The target is a four helix bundle protein from a Myxococcales bacterium.

Target sequence: MFGHQRLYCYNLCLGVAKRMPELIGSWPSGSGYLVDQLKRALSSVILNIAEGNGRKSIKERRRFFDIAIGSAAEVSSIFDVARAYGYITEPVYEELQSELLQVVRMLYKLK

Starting minibinder sequence: HEDDDDDDEEADEIYDIFLELLEGVGEYFNPEVRSDLLEIVAEIKEAMKEDADREEIMELFSEFWDIMFEESRKRKKKKH

Structure prediction before any mutation:
């Protein structure tokens, strides 16, 4: 049962990550610091979900998923800033935030 | 040894993640760029298996993203 939920959480995160290169490719050259922050936060979500999935210990799994949740919140904040600067449209922003919320909710259920 | 098994499974999972990202987004990338990205994905897998520092692994992730983003910019710029 938990294996299926971890797979869904993982695929949701991949869905967000797959959209980033195309999205970022259109951002202005002055956005470099925000893009750097996004790279690090998104990579942290991915790595910590993968590491948590690989742990047999519930305590260790929870630790990694807690870090992933924090990194996902940082991604969400970066999208807030991107919207405020006009780098992403409101529909795209809402879609991205909805997907991140699902990732966070599933991480809470899995931990 | 369970710790070794966990590292291998994590490395395989990370490899699959980045390979899937490359296949999903980089389908139309220049073949040389795709080859460079595949090498980075392989390096991430090896770093995970060797229990490299998280900072070292995160730097490989950053390099992957830099190339992905740069290639995406080039393709959009050429079309316009």

All structures and binding effects here are model predictions, and none has been measured in an experiment.

## Design 1: E10P

Is the E10P variant predicted to bind more strongly than the starting design?

Result: Yes, stronger. In the binder's first helix, E10 forms a salt bridge with target R55 but also lies against the like-charged target E51. P10 gives up the bridge and rests on target A50, E51 and G54. Removing the repulsion and fitting a compact ring against small residues probably outweighs the loss. E10P is carried forward.

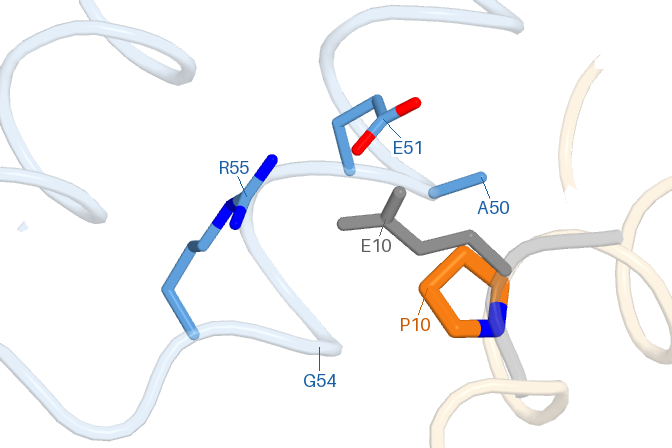
E10P beside target A50, E51, G54 and R55, with the old side chain gray, the new one orange and target residues blue. Only one of the repeated predictions is pictured each time, with dashes for its possible hydrogen bonds; a bond that most other predictions lack is treated as absent in the text.

## Design 2: D3E

What is the predicted binding consequence of D3E?

Result: None. Binder position 3 lies in a loop, and neither aspartate nor the longer glutamate makes lasting contact with the target, which probably explains the similar outcome. The edit is not kept.

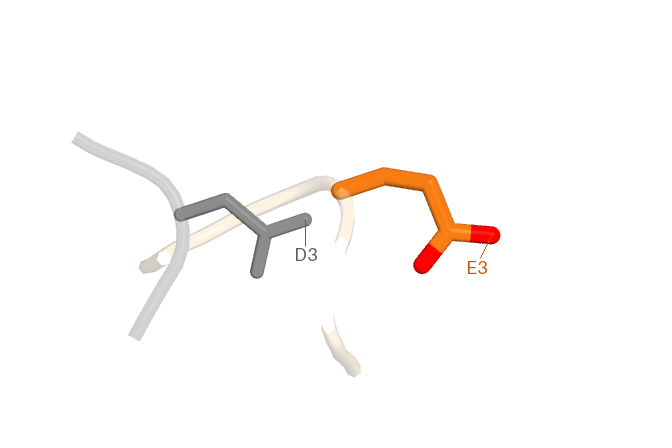
D3E, with the old binder laid onto the new pose and no target residue near enough to draw.

## Design 3: I14V/V25N

How does I14V/V25N affect predicted binding?

Result: Binding improves. Both edits are in the binder's first helix. I14 sits against target I46 and A50, which the smaller V14 only grazes. N25 keeps valine's contact with target P21 and adds a hydrogen bond to the backbone of target K18. That bond may help, but neither edit is tested alone. Both join the best design so far.

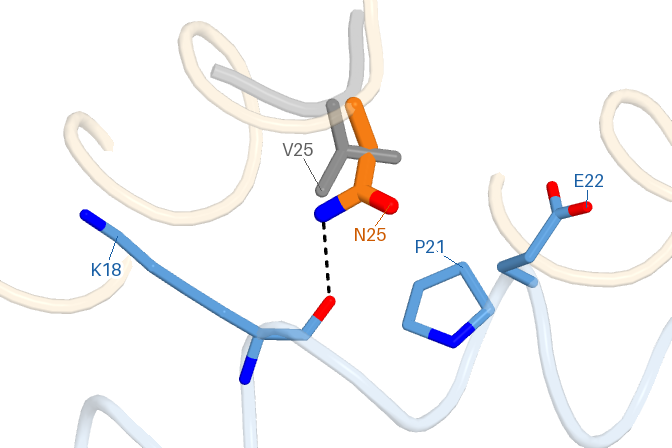
V25N with target K18, P21 and E22.

## Design 4: L21D/W65T

Which way, if at all, does predicted binding move with L21D/W65T?

Result: Sharply downward. Binder L21, in the first helix, lies against target L14, A17 and K18. Binder W65, in the third, spans target A17, P21, K39 and L42 and hydrogen-bonds to target S43. After the edits, the model cannot place the binder reliably. Swapping large hydrophobic groups for an acid and a small polar residue probably hollows out the interface, though their shares are unknown. Both edits are dropped.

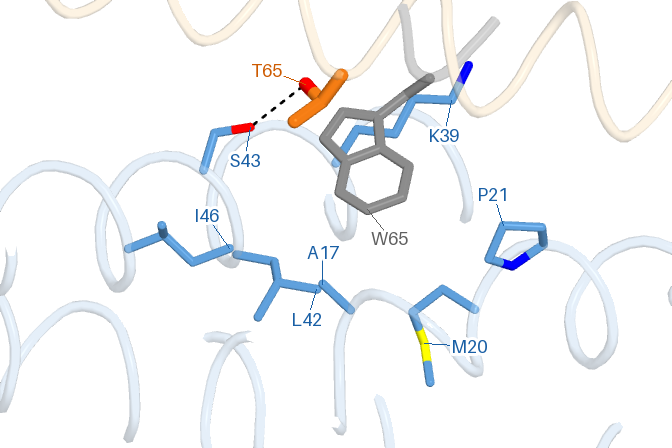
W65T with target A17, M20, P21, K39, L42, S43 and I46.

## Design 5: V14S

Is the V14S variant a stronger predicted binder than the best design so far?

Result: No, far weaker. Like valine, serine at binder position 14 only brushes target I46 and A50, and it also grazes target Y10. Nearby, binder P10 loses its hold on target A50, E51 and G54. A hydroxyl may be a poor match for this nonpolar patch, where even a lightly touching valine could help seat the helix. V14 stays.

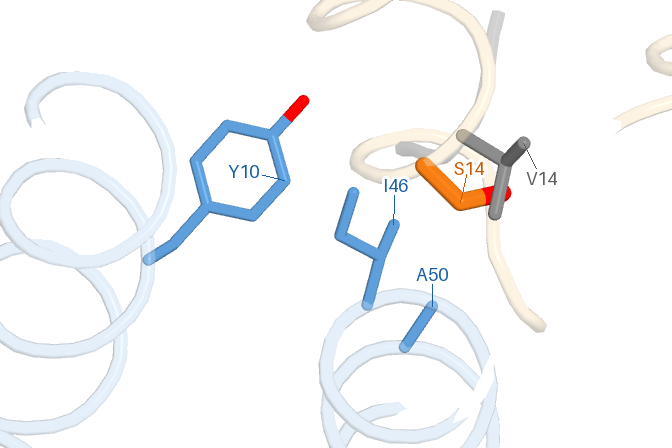
V14S with target Y10, I46 and A50.

## Design 6: R54Y/D66Y

What verdict describes the predicted effect of R54Y/D66Y on binding?

Result: Decline. In the binder's third helix, Y54 retains arginine's contact with target L47 but loses its hydrogen bond to target N48. Y66 hardly reaches target K39, with which D66 forms a salt bridge. Either lost polar link could contribute. Neither edit is kept.

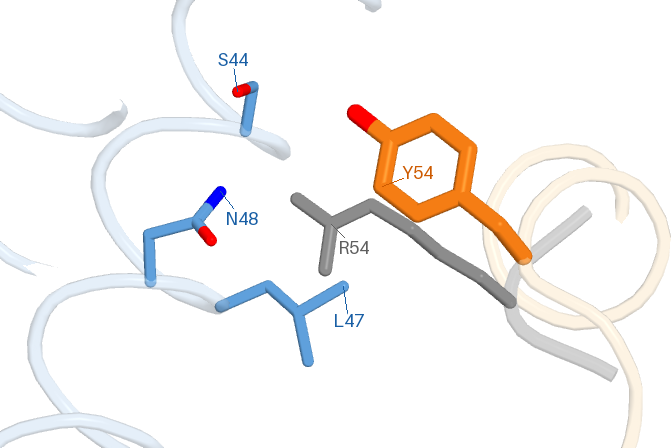
R54Y with target S44, L47 and N48.

## Design 7: E13R/F18Y

What is the expected binding outcome of E13R/F18Y?

Result: Impaired binding. In the binder's first helix, R13 still touches target Y10 and A50 but loses glutamate's contact and hydrogen bond with target N53. Y18 stays against target I46, as phenylalanine does, and adds a hydrogen bond to target S43. The new bond evidently does not compensate, though the cost cannot be assigned to either edit. Both are set aside.

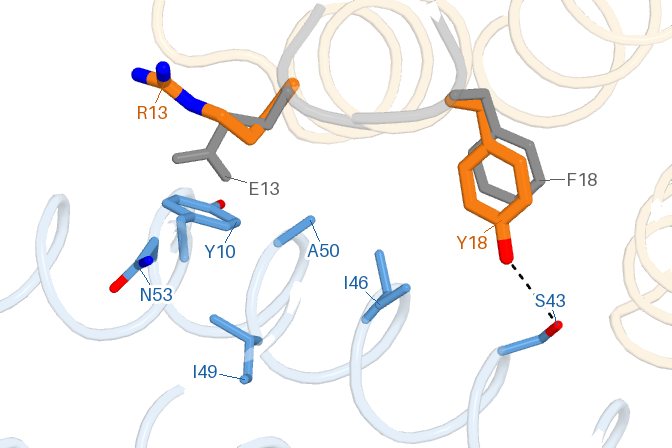
E13R/F18Y with target Y10, S43, I46, I49, A50 and N53.

## Design 8: E9D

Does E9D shift predicted binding in either direction?

Result: No appreciable shift. E9, in the binder's first helix, only skims target N53 and G54, and the shorter D9 has no lasting target contact. The charge is preserved, and there seems to be little to lose here. E9 remains.

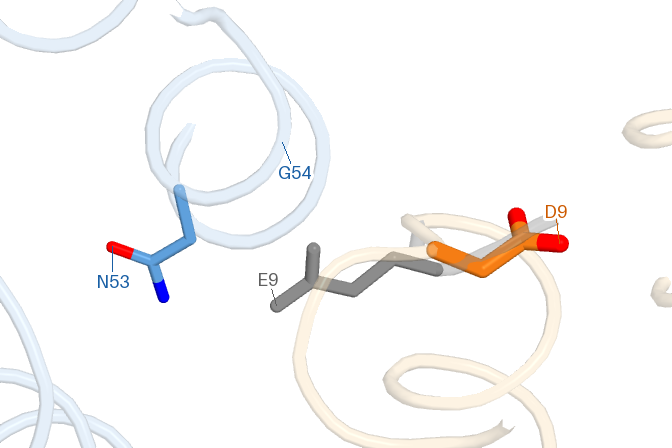
E9D with target N53 and G54.

## Design 9: D66W

Is the D66W variant expected to bind more strongly than the best design so far?

Result: No, much more weakly. Tryptophan replaces the salt bridge between binder D66 and target K39 with a glancing contact. Elsewhere, binder L21 slips off target L14. The bulky, neutral ring apparently offers little in exchange for the charge pair. D66 is retained.

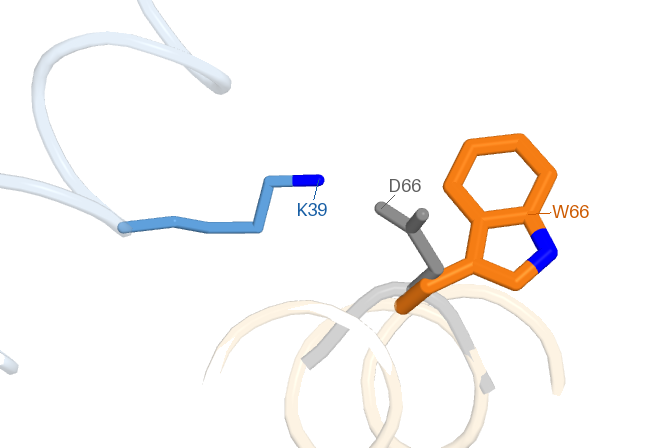
D66W with target K39.

## Design 10: P10L/M58F

In brief, what is the predicted binding consequence of P10L/M58F?

Result: Steep decline. Binder L10 keeps proline's contacts with target A50 and E51 but loses target G54. In the binder's third helix, F58 still meets target S43 and S44 but trades methionine's contact with target R40 for target L47. Binder M48 and I57 both lose touch with that leucine. The rigid ring may displace its neighbours, although P10L could also be responsible. Neither edit is carried forward.

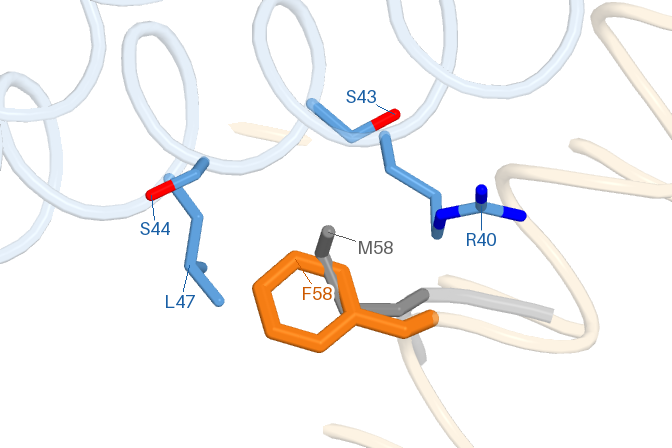
M58F with target R40, S43, S44 and L47.

## Design 11: N25Y/F69L

How is binding predicted to fare with N25Y/F69L?

Result: It is severely impaired. Binder Y25 still touches target P21 but loses the hydrogen bond to the backbone of target K18. In the binder's third helix, F69 covers target M20, P21, I24, V35 and K39, whereas L69 reaches only I24. Leucine seems too small for this broad, mostly hydrophobic patch, but the lost bond may matter too. Both edits are dropped.

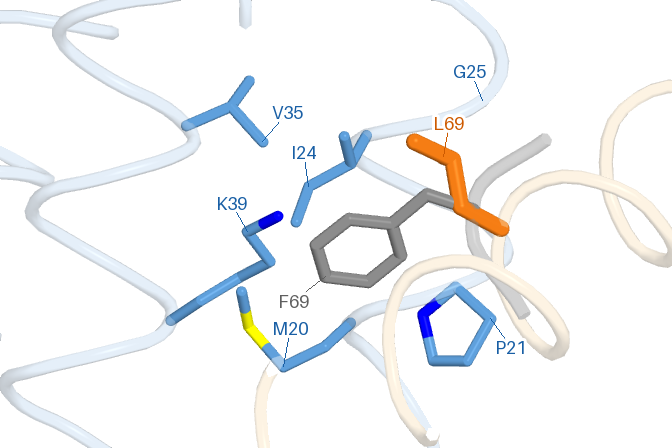
F69L with target M20, P21, I24, G25, V35 and K39.

## Design 12: I57F/R73N

In which direction, if any, does I57F/R73N move predicted binding?

Result: Steeply downward. Both edits lie in the binder's third helix. F57 contacts target L47 just as isoleucine does, while the shorter N73 scarcely reaches target G25, on which R73 rests. Binder P10, E13 and K76 also lose some contact. These modest changes do not readily explain so large a fall. Neither edit is kept.

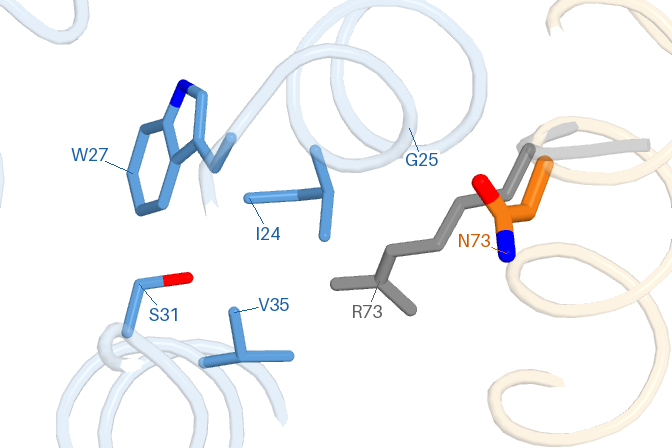
R73N with target I24, G25, W27, S31 and V35.

## Design 13: E20D/L21A

Is the E20D/L21A variant predicted to be a stronger binder than the best design so far?

Result: No, weaker. In the binder's first helix, D20 still touches target L14 but lacks glutamate's salt bridge to target K18. A21 gives up leucine's contacts with target L14 and A17 and only brushes K18. Shortening both side chains probably leaves this stretch of the target poorly covered. Both edits are discarded.

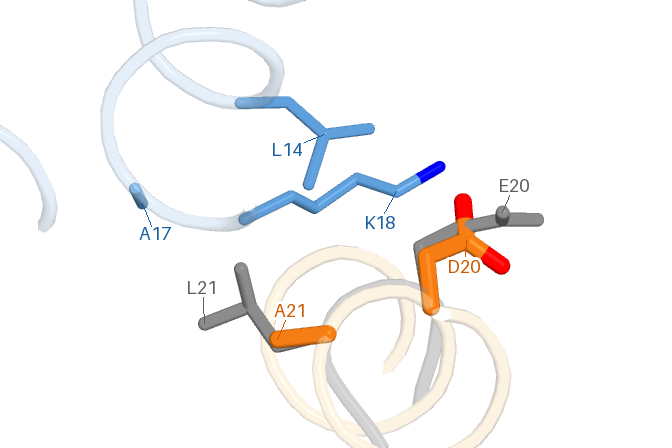
E20D/L21A with target L14, A17 and K18.

## Design 14: D66Y

Which word sums up the computed binding effect of D66Y alone?

Result: Decline. Binder Y66 makes only slight contact with target K39, so the salt bridge disappears, as does the hydrogen bond from binder S62 to that lysine. This edit could therefore account for the decline in design 6, leaving the effect of R54Y uncertain. With both tyrosine and tryptophan faring worse, aspartate's charge appears to be what suits this site. D66 stays.

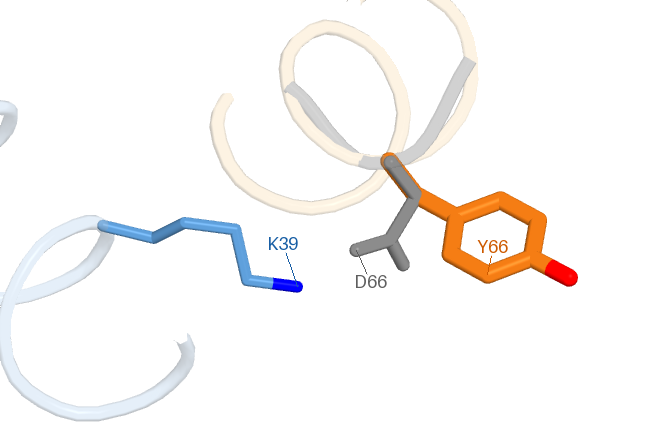
D66Y with target K39.

## Design 15: I17Q/L21A

What binding outcome is predicted for I17Q/L21A?

Result: Greatly impaired binding. In the binder's first helix, I17 lies against target Y10 and I46, and L21 against target L14, A17 and K18. The edited binder has no dependable modelled position on the target. Since design 13 carries L21A with a milder loss, polar glutamine at a hydrophobic site may add to the damage, though it is not tested alone. Both edits are dropped.

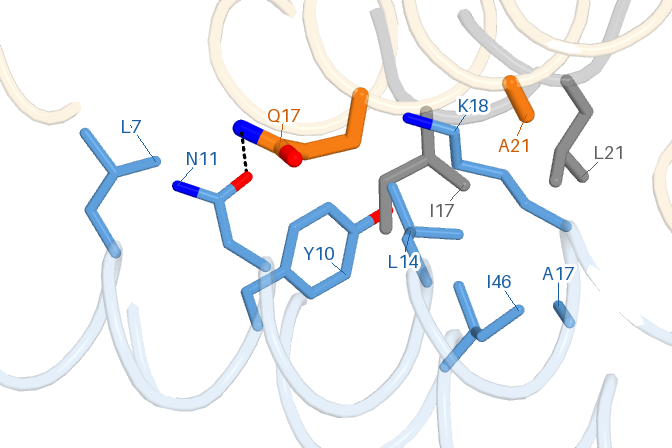
I17Q/L21A with target L7, Y10, N11, L14, A17, K18 and I46.

## Design 16: E20A/S62V

Does predicted binding change direction-wise, up or down, with E20A/S62V?

Result: Neither; it stays about level. Binder A20 keeps the contact with target L14 but loses the salt bridge to target K18. In the binder's third helix, V62 exchanges serine's hydrogen bond to target K39 for contact with target R40. Unless the edits offset each other, both polar links are dispensable, which points toward L21A as the larger problem in design 13. Neither edit is kept.

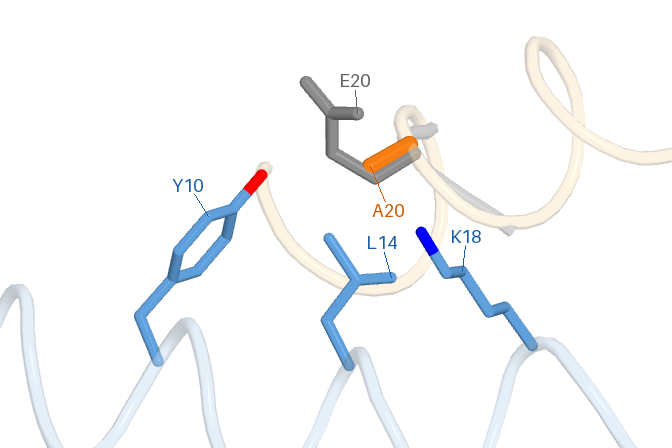
E20A with target Y10, L14 and K18.

## Design 17: I17L/S72V

Is the I17L/S72V variant expected to bind more strongly than the best design so far?

Result: Yes, more strongly. Binder L17 keeps isoleucine's contacts with target Y10 and I46, adds target L14, and forms a backbone hydrogen bond to Y10. In the binder's third helix, V72 stays against target P21 but gives up serine's hydrogen bond to its backbone. Elsewhere, binder Y28 gains a hydrogen bond to target E22. Better hydrophobic fit at either edited site could explain the gain. Both edits are carried forward.

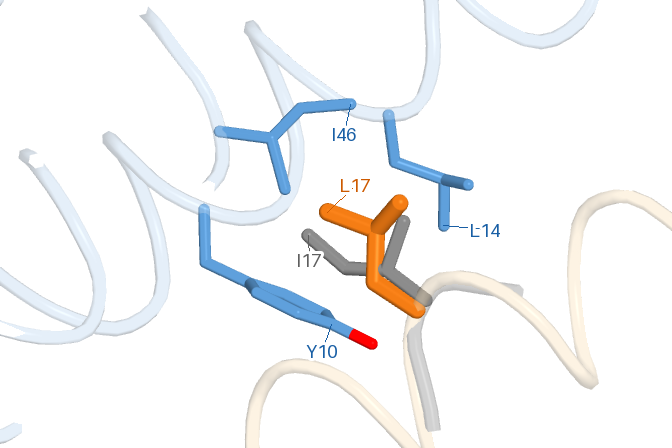
I17L with target Y10, L14 and I46.

## The overall best design

Design 17 is the best overall, combining E10P/I14V/I17L/V25N/S72V. Its interface is modelled with confidence, and it is predicted to bind far better than the starting design.

Final sequence: HEDDDDDDEPADEVYDLFLELLEGNGEYFNPEVRSDLLEIVAEIKEAMKEDADREEIMELFSEFWDIMFEEVRKRKKKKH

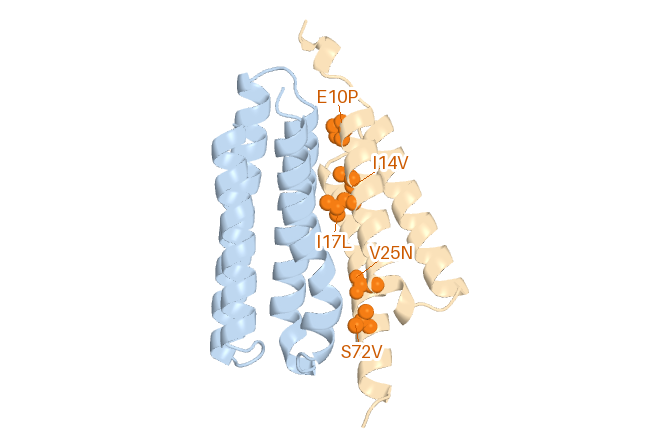
The whole final complex, with the target pale blue, the binder pale orange and side chains that differ from the start shown as orange spheres.

## What this target wants from a binder

The predictions favor a hydrophobic interface carried by the binder's first and third helices. On the first, they favor leucines at 17 and 21 against target Y10, L14, A17 and I46, a nonpolar residue at 14, and proline at 10 beside target A50, E51 and G54. On the third, they favor large aromatics at 65 and 69 over the surface around target P21 and K39. Binder M48, I57, M58 and F61 cover target L47, and V72 rests on target P21.

The favored polar contacts are binder D66 with target K39, binder N25 with the backbone of target K18, and binder E13 with target N53. The evidence is clearest at binder positions 10, 14 and 66, where single edits change the outcome; the other preferences rest on paired edits or contacts alone.

The predictions argue against serine at binder position 14, aromatics at 66, and shrinking or adding polarity to the hydrophobic side chains at 17, 21, 65 and 69. A salt bridge is not automatically valuable: glutamate at binder position 10 makes one, yet sits beside target E51 and fares worse than proline. Swapping one acid for another at binder positions 3 and 9 makes little predicted difference.